Minibinder design against a DjlA domain protein

The target is the co-chaperone DjlA N-terminal domain-containing protein from Neisseriaceae.

Target sequence: MRTYASDSPEAMARIVCMCIMADSDIDASEFAELQPALYEAIGLNQQEFMTVLAHYLEDIVSDTQGQRINLLQPERVNTLLQEVNGRSERVNTLATALRICKSDNALNNAELALFRHIMQHWQLDLTDLEIEVSLA

Starting minibinder: SLDRKDLKFLFERLFDKMKKYANDDPEDIKEFSSYFAKLASKFAGDDEEIKEIVKELKNDDIDRDELEDLADRLLDILDR

A model of the two together, with the target as the first chain:
Amino acid sequence: MRTYASDSPEAMARIVCMCIMADSDIDASEFAELQPALYEAIGLNQQEFMTVLAHYLEDIVSDTQGQRINLLQPERVNTLLQEVNGRSERVNTLATALRICKSDNALNNAELALFRHIMQHWQLDLTDLEIEVSLA
Amino acid sequence: SLDRKDLKFLFERLFDKMKKYANDDPEDIKEFSSYFAKLASKFAGDDEEIKEIVKELKNDDIDRDELEDLADRLLDILDR
């Protein structure tokens, strides 16, 4: 898994990519919701996001050597989370991921477990997210 | 929405990785096939030609040659 600068747009976007890939039911309409949220919260255009997504998906294949491709290994998840350290970056990243994953229905059990894990690792609670998404 | 140029950029890179790392273990081939099906469904799920590729990618008995053929067909669709 390649390294991004701490609190970089790429590090934040990769967390969003991980959350998107955890949801088995996201479709093309949910991805369309992603673009405005990315510009507002993270500061990436579509081509920059596609580069991060491609690199993330490729690095998973390389890290597993094409065997037992597991998107949500706890050690990999924690490595990605360590690249986002600023409170506002953490809140913006998680709020963006939640907006995209909730766009059409409630989160499934796998998504809930992932979001709970991220919140615990980043020491965030629902009050922190309500500051950024209370109007949504 | 993600256009065919962006999808081609994504899938070309992933198919190159698959060709480099894939082995003939049926379980590993199925994991690659499931990985590509998930991606195609997420980013092009309302495309009727791609929906047919996704159905074939979900087959439990897919082998490496079939997976590579499906990958080539997907890239051809994205080039149109």
């Amino acid at each position: 898994m390649r390294t991004y600068a701490s609190d970089s747009p790429e590090a934040m976007a990769r967390i969003v990519c991980m959350c998107i890939m955890a949801d088995s039911d996201i479709d093309a309409s949910e991805f369309a919701e992603l673009q405005p949220a990315l510009y507002e919260a993270i500061g990436l255009n579509q081509q920059e996001f596609m580069t991060v997504l491609a690199h993330y998906l490729e690095d998973i294949v390389s890290d597993t050597q094409g065997q037992r491709i597991n998107l949500l290994q706890p050690e990999r998840v924690n490595t990605l989370l360590q690249e986002v350290n600023g409170r506002s970056e953490r809140v913006n990243t998680l709020a963006t991921a939640l907006r995209i994953c909730k766009s059409d229905n409630a989160l499934n059990n796998a998504e809930l477990a992932l979001f709970r894990h991220i919140m615990q690792h980043w020491q965030l609670d629902l009050t922190d997210l309500e500051i950024e998404v209370s109007l949504a | 929405s993600l256009d065919r140029k962006d999808l081609k950029f994504l899938f070309e890179r992933l198919f190159d990785k698959m060709k480099k790392y894939a082995n003939d273990d049926p379980e590993d081939i199925k994991e690659f096939s499931s990985y590509f099906a998930k991606l195609a469904s997420k980013f092009a799920g309302d495309d009727e030609e791609i929906k047919e590729i996704v159905k074939e990618l979900k087959n439990d008995d897919i082998d490496r040659d079939e997976l590579e053929d499906l990958a080539d067909r997907l890239l051809d669709i994205l080039d149109r």

All structures and outcomes here are computational predictions, with no laboratory measurement behind them.

1. The predicted affinity for binder mutations Phe9Trp and Asp28Arg is improved over the start. On helix 1, the larger Trp9 rests against target Met50 and Ala54, which phenylalanine only grazes. On helix 2, Arg28 reaches target Gly66 and hydrogen bonds to the Gln65 backbone, where aspartate only brushes Gln67. Either mutation may be responsible, and both enter the template, the best design so far.

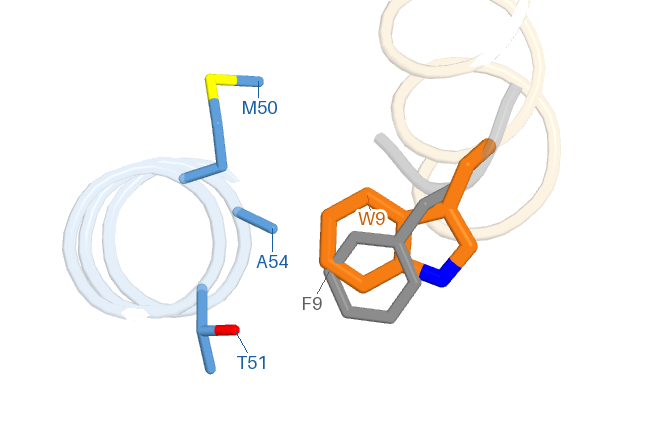
Phe9Trp beside target Met50, Thr51 and Ala54, with the old side chain gray, the new one orange and target residues blue. These views use one predicted model apiece and draw its polar contacts as dashes; a bond that most other predictions lack is treated as absent in the text.

2. Given Ser1Ala, Arg13Ile, Arg28Thr and Lys42Ser, the variant is expected to fall far short of the template in binding, and it cannot be placed reliably. In the template, Arg13 forms a salt bridge with target Glu58, while Arg28 and Lys42 hydrogen bond to the target backbone. Short, uncharged replacements probably cannot maintain these links.

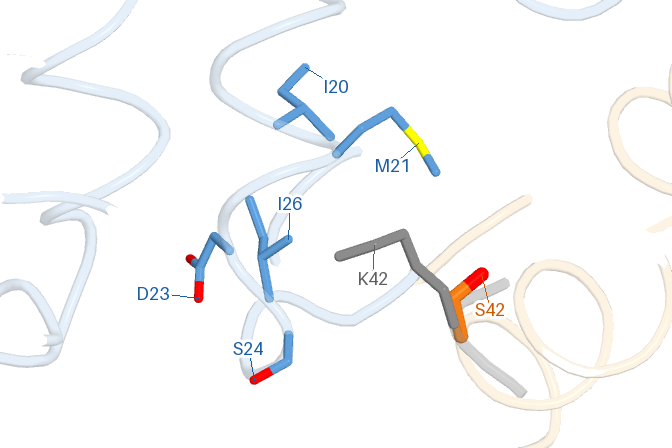
Lys42Ser overlaid on the template pose, near target Ile20, Met21 and Asp23.

3. When Leu14Glu, Arg28Gln, Phe32Tyr and Lys42Leu are applied, modelled binding weakens sharply, leaving no dependable pose. Glu14 puts a charge where leucine lies against target Leu57 and Glu58. Leu42 lacks the amine that bonds to the backbone of target Ile20 and Asp23. Both are plausible costs.

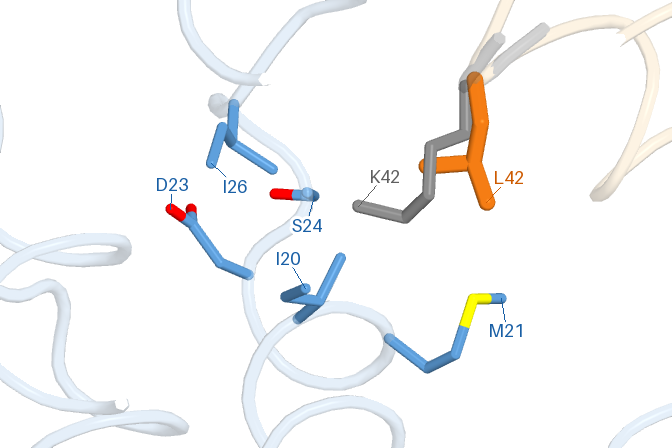
Lys42Leu overlaid on the template pose, near target Ile20 and Asp23.

4. Per the model, Phe32Trp with Lys42Glu probably impairs recognition severely. With the pose uncertain, we can only infer why: tryptophan may crowd target Val61, Gly66 and Ile69, which phenylalanine contacts, and glutamate reverses the charge beside target Asp23.

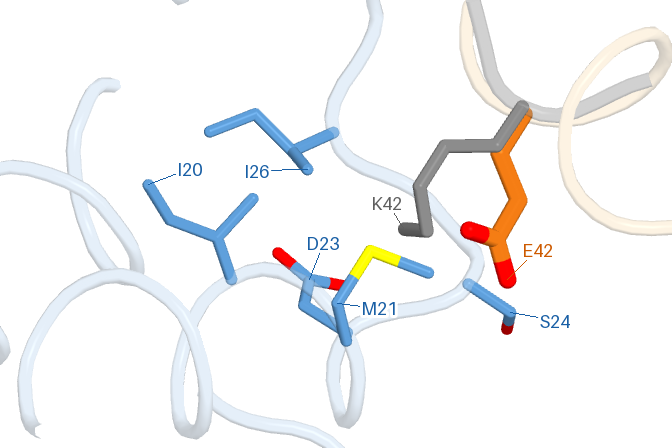
Lys42Glu overlaid on the template pose, near target Asp23 and Ile26.

5. Trp9Val, Lys17Tyr, Arg28Ser and Glu31Trp, placed in the template, shift predicted binding very unfavorably, and no convincing complex forms. Both side chains gained in variant 1 shrink. Bulky rings also replace Lys17, which touches target Val61, and Glu31, which bonds to the backbone of target Ile69.

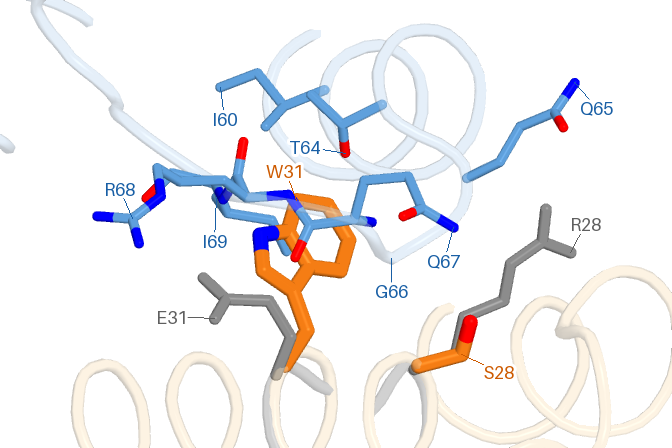
Glu31Trp and Arg28Ser overlaid on the template pose, along target Gln65 to Ile69.

6. The predicted affinity for Leu2Tyr, Arg13Trp, Glu27Met and Glu31His is badly compromised, and the binder's placement is unresolved. Binder Glu27 has no stable contact to lose. Likelier causes are removing Arg13's salt bridge to target Glu58 or disturbing Glu31's bond to target Ile69.

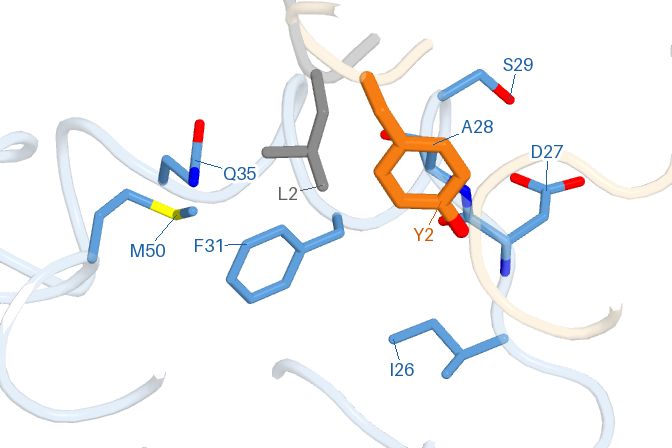
Leu2Tyr overlaid on the template pose, near target Phe31 and Gln35.

7. Given Trp9Phe, Lys17Ile, Glu31Asp and Phe32Met, binding is expected to fall far below the template's. Phe9 exchanges target Met50 and Ala54 for Thr51, and Met32 loses the aromatic ring's contacts altogether. Asp31 trades the backbone bond to target Ile69 for a salt bridge with Arg68. These losses apparently outweigh Ile17's added contact with target Glu58.

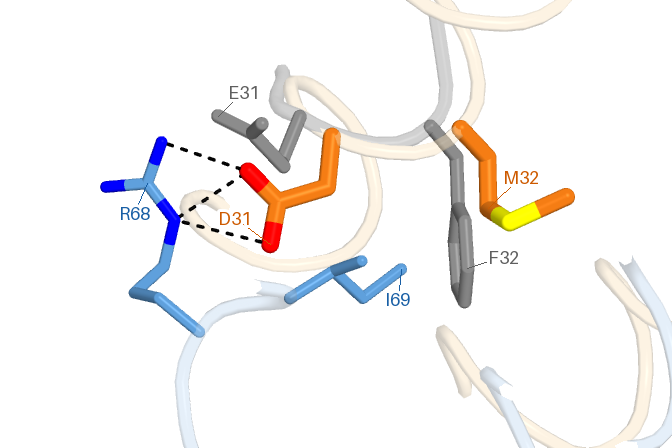
Glu31Asp and Phe32Met near target Arg68 and Ile69, with the template overlaid on the new pose.

8. When Lys30Gln and Glu31Asp are applied, binding is predicted to weaken. Binder position 30 makes no lasting contact either way, and Asp31 keeps glutamate's contacts with target Arg68 and Ile69. The shorter acid may fit less comfortably, but the contacts do not explain the decline.

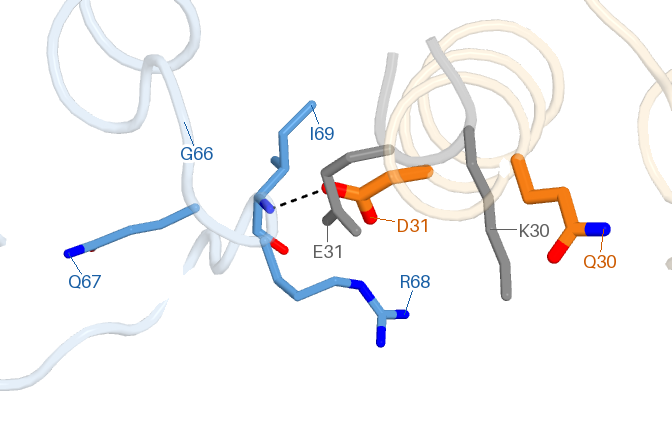
Glu31Asp and Lys30Gln with target Arg68 and Ile69.

9. Per the model, Leu2Phe, Trp9Phe, Arg13Lys and Leu14Ile probably impair recognition greatly, although each is conservative. Phe9 loses target Met50, and Lys13 keeps the salt bridge to target Glu58 but drops a hydrogen bond to His55. Ile14 retains leucine's partners, while Phe2 gains target Gln46 and Met50, evidently without compensating.

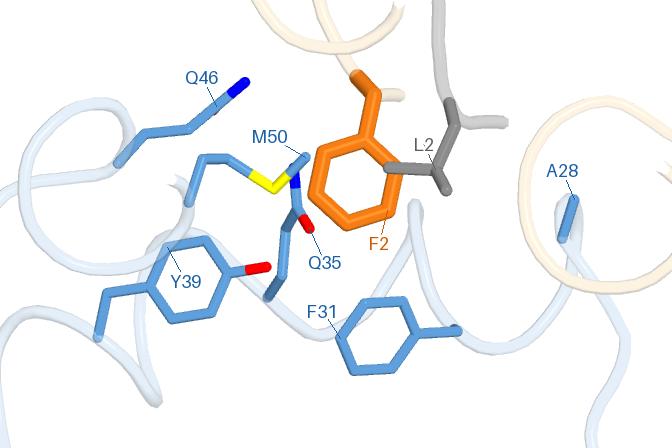
Leu2Phe among target Phe31, Gln35, Gln46 and Met50.

10. Asp3Asn, Asp6Pro, Asp25Tyr and Tyr35Ile, placed in the template, shift predicted binding favorably. The Asn3 backbone bonds to target Gln46, Pro6 settles against target Gln46, Gln47 and Met50, and Tyr25 reaches from a loop to target Gln65 and Gly66. Ile35 gives up target Val61 and a backbone bond to Leu57. Removing three negative charges may also suit this acidic target. All four mutations are carried forward.

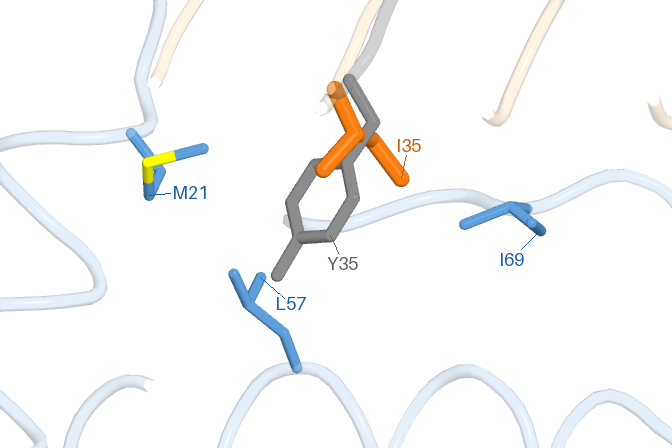
Tyr35Ile near target Met21, Leu57 and Ile69, with the previous template overlaid on the new pose.

11. The predicted affinity for Glu31Asp with Asp46Glu is essentially unaltered. Asp31 holds target Ile69 but loses this template's salt bridge to Arg68, and Glu46 loses a hydrogen bond to target Ser29. New packing elsewhere, on target Ile26 and Leu34, may offset this. The template stays.

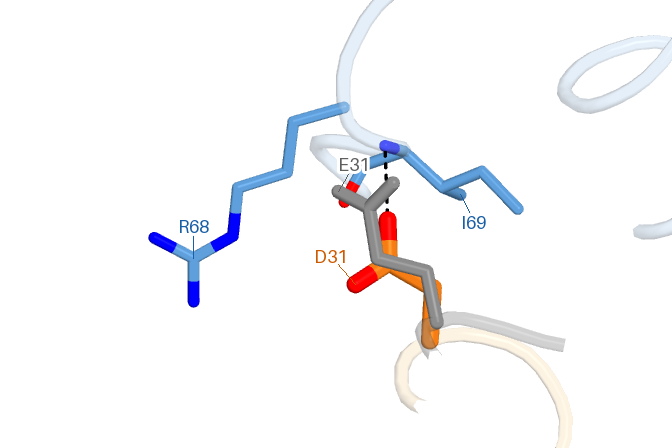
Glu31Asp beside target Arg68 and Ile69.

12. Given Leu7Val, Leu14Met, Lys17Ile and Asp46Glu, the variant is expected to surpass the template in binding. Val7 remains peripheral and Met14 keeps target Leu57. Ile17 swaps a hydrogen bond to target Ser62 for nonpolar contact with Val61. Glu46 now lies along target Asp27 to Ser29 and bonds to the Ala28 backbone. The added packing may outweigh repulsion from target Asp27 and the loss of binder Arg13's salt bridge. All four mutations join the template.

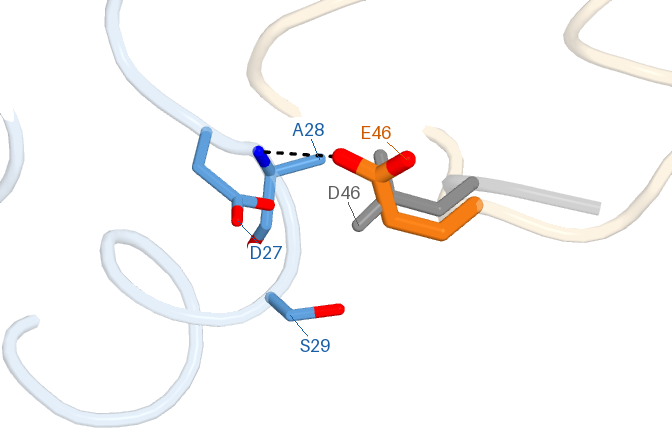
Asp46Glu beside target Asp27, Ala28 and Ser29.

13. When Ile17Val, Asn23Ser, Ser41Asp and Phe43Leu are applied, computed binding weakens greatly. Val17 keeps its partners, and binder positions 23 and 41 contribute little contact. Leu43 no longer reaches target Leu53, and binder Glu46 lets go of target Ala28. An underfilled hydrophobic patch is one possible cause, and Asp41's charge near the target's acidic loop is another.

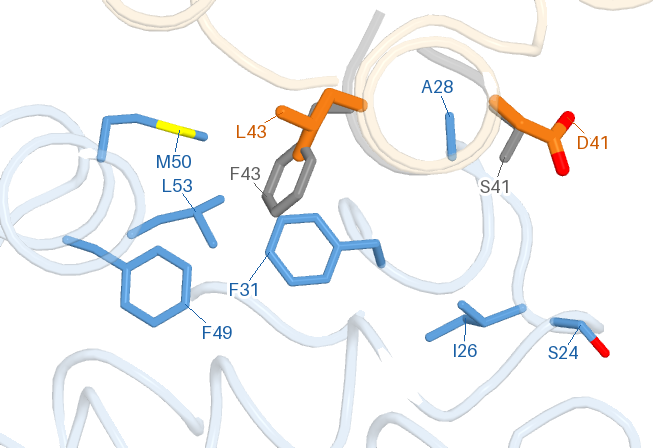
Phe43Leu and Ser41Asp with target Ile26, Phe31, Met50 and Leu53.

14. Per the model, Asn3Tyr, Leu10Tyr, Tyr21Asn and Glu31Met probably impair recognition severely, and no trustworthy pose emerges. Tyr10 may be too large for leucine's place against target Met50, Leu53 and Ala54. Asn21 removes a ring that covers target Val61, Ser62 and Gln65, and Met31 is unlikely to preserve the hydrogen bond to target Ile69.

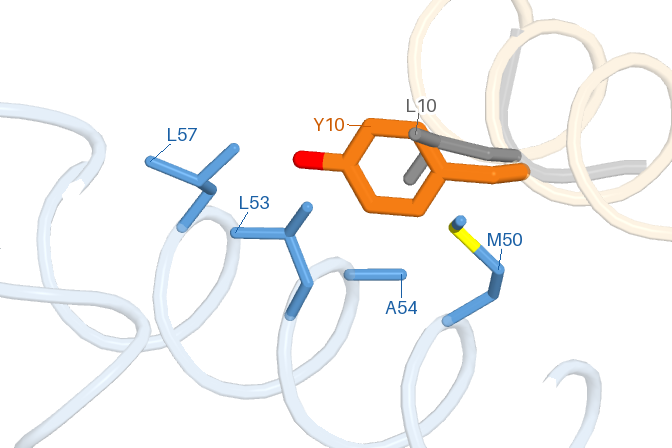
Leu10Tyr overlaid on the template pose, against target Met50, Leu53 and Ala54.

15. Leu2Thr and Ile35Trp, placed in the template, leave predicted binding about where it was. Binder position 2 stays marginal. Trp35 spreads over target Met21, Leu57, Ile60, Val61 and Ile69, a surface isoleucine hardly reaches. However, binder Leu39 loses target Leu57 and binder Lys42 loses its backbone bond to target Asp23, perhaps cancelling the gain. Neither mutation is kept.

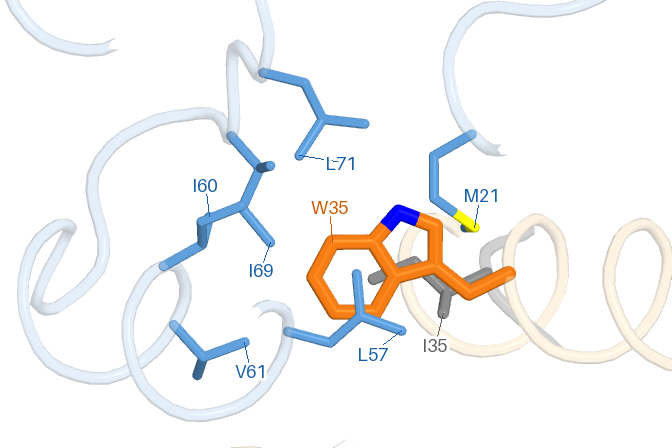
Ile35Trp among target Met21, Leu57, Ile60, Val61 and Ile69.

16. The predicted affinity for Leu2Phe, Pro6Asn, Asn23Thr and Ile62Leu is heavily compromised. Phe2 gains packing around target Phe31 and Met50, Asn6 hydrogen bonds to target Gln46, and the other two remain off the interface. Binder Glu46 loses packing against target Ala28 and Ser29, but the contacts hardly explain so large a drop.

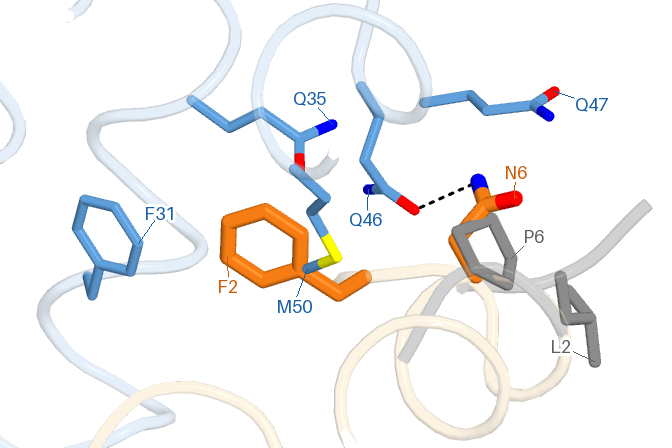
Leu2Phe and Pro6Asn near target Phe31, Gln46 and Met50, with the template overlaid on the new pose.

17. Given Trp9Pro, Arg13Thr, Asn23Thr and Phe32Met, the variant is expected to bind far less well than the template. Pro9 abandons target Met50, Thr51 and Ala54 and, lacking a backbone amide hydrogen, may distort helix 1. Thr13 touches target Ala54 and Met32 keeps target Val61, but backbone bonds to target Thr64 and Ile69 disappear.

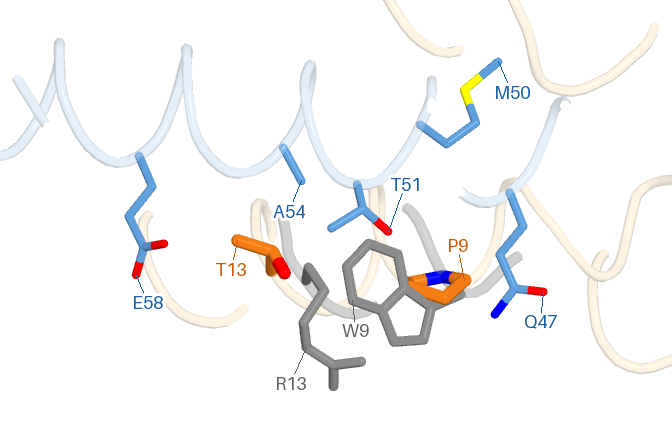
Trp9Pro and Arg13Thr with target Met50, Thr51, Ala54 and Glu58.

The best design overall is variant 12, which also carries the mutations of variants 1 and 10. It has a confidently modelled interface and is predicted to bind far better than the start.

Final minibinder: SLNRKPVKWLFERMFDIMKKYANDYPERIKEFSSIFAKLASKFAGEDEEIKEIVKELKNDDIDRDELEDLADRLLDILDR

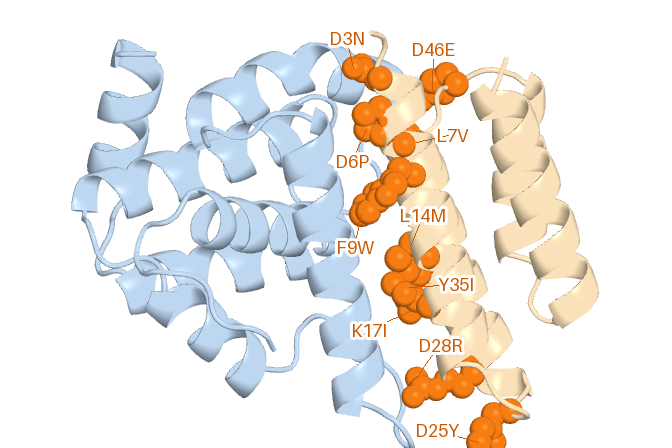
The final complex, with the target pale blue, the binder pale orange and side chains that differ from the start as orange spheres.

The predictions favor a hydrophobic binder face along the target helix from Met50 to Val61. Binder helix 1 supplies a large aromatic at 9, aliphatic side chains at 10, 14 and 17, and tyrosine at 21, with Asn3 and Pro6 meeting target Gln46. Helix 2 adds Phe32, Leu39 and Phe43. Around this face, the predictions favor long polar side chains that reach the target backbone: binder Arg28 and Glu31 for target Thr64 to Ile69, binder Lys38 and Lys42 for target Met21 and Asp23, and binder Glu46 for target Ala28.

Variants fare poorly when they replace binder Trp9, Arg13, Phe32 or Lys42, shrink Phe43, enlarge Leu10 or remove the acid at 31. Extra packing at binder positions 2 and 35 comes with no predicted gain. Because every variant combines mutations, these preferences are inferences from groups of changes.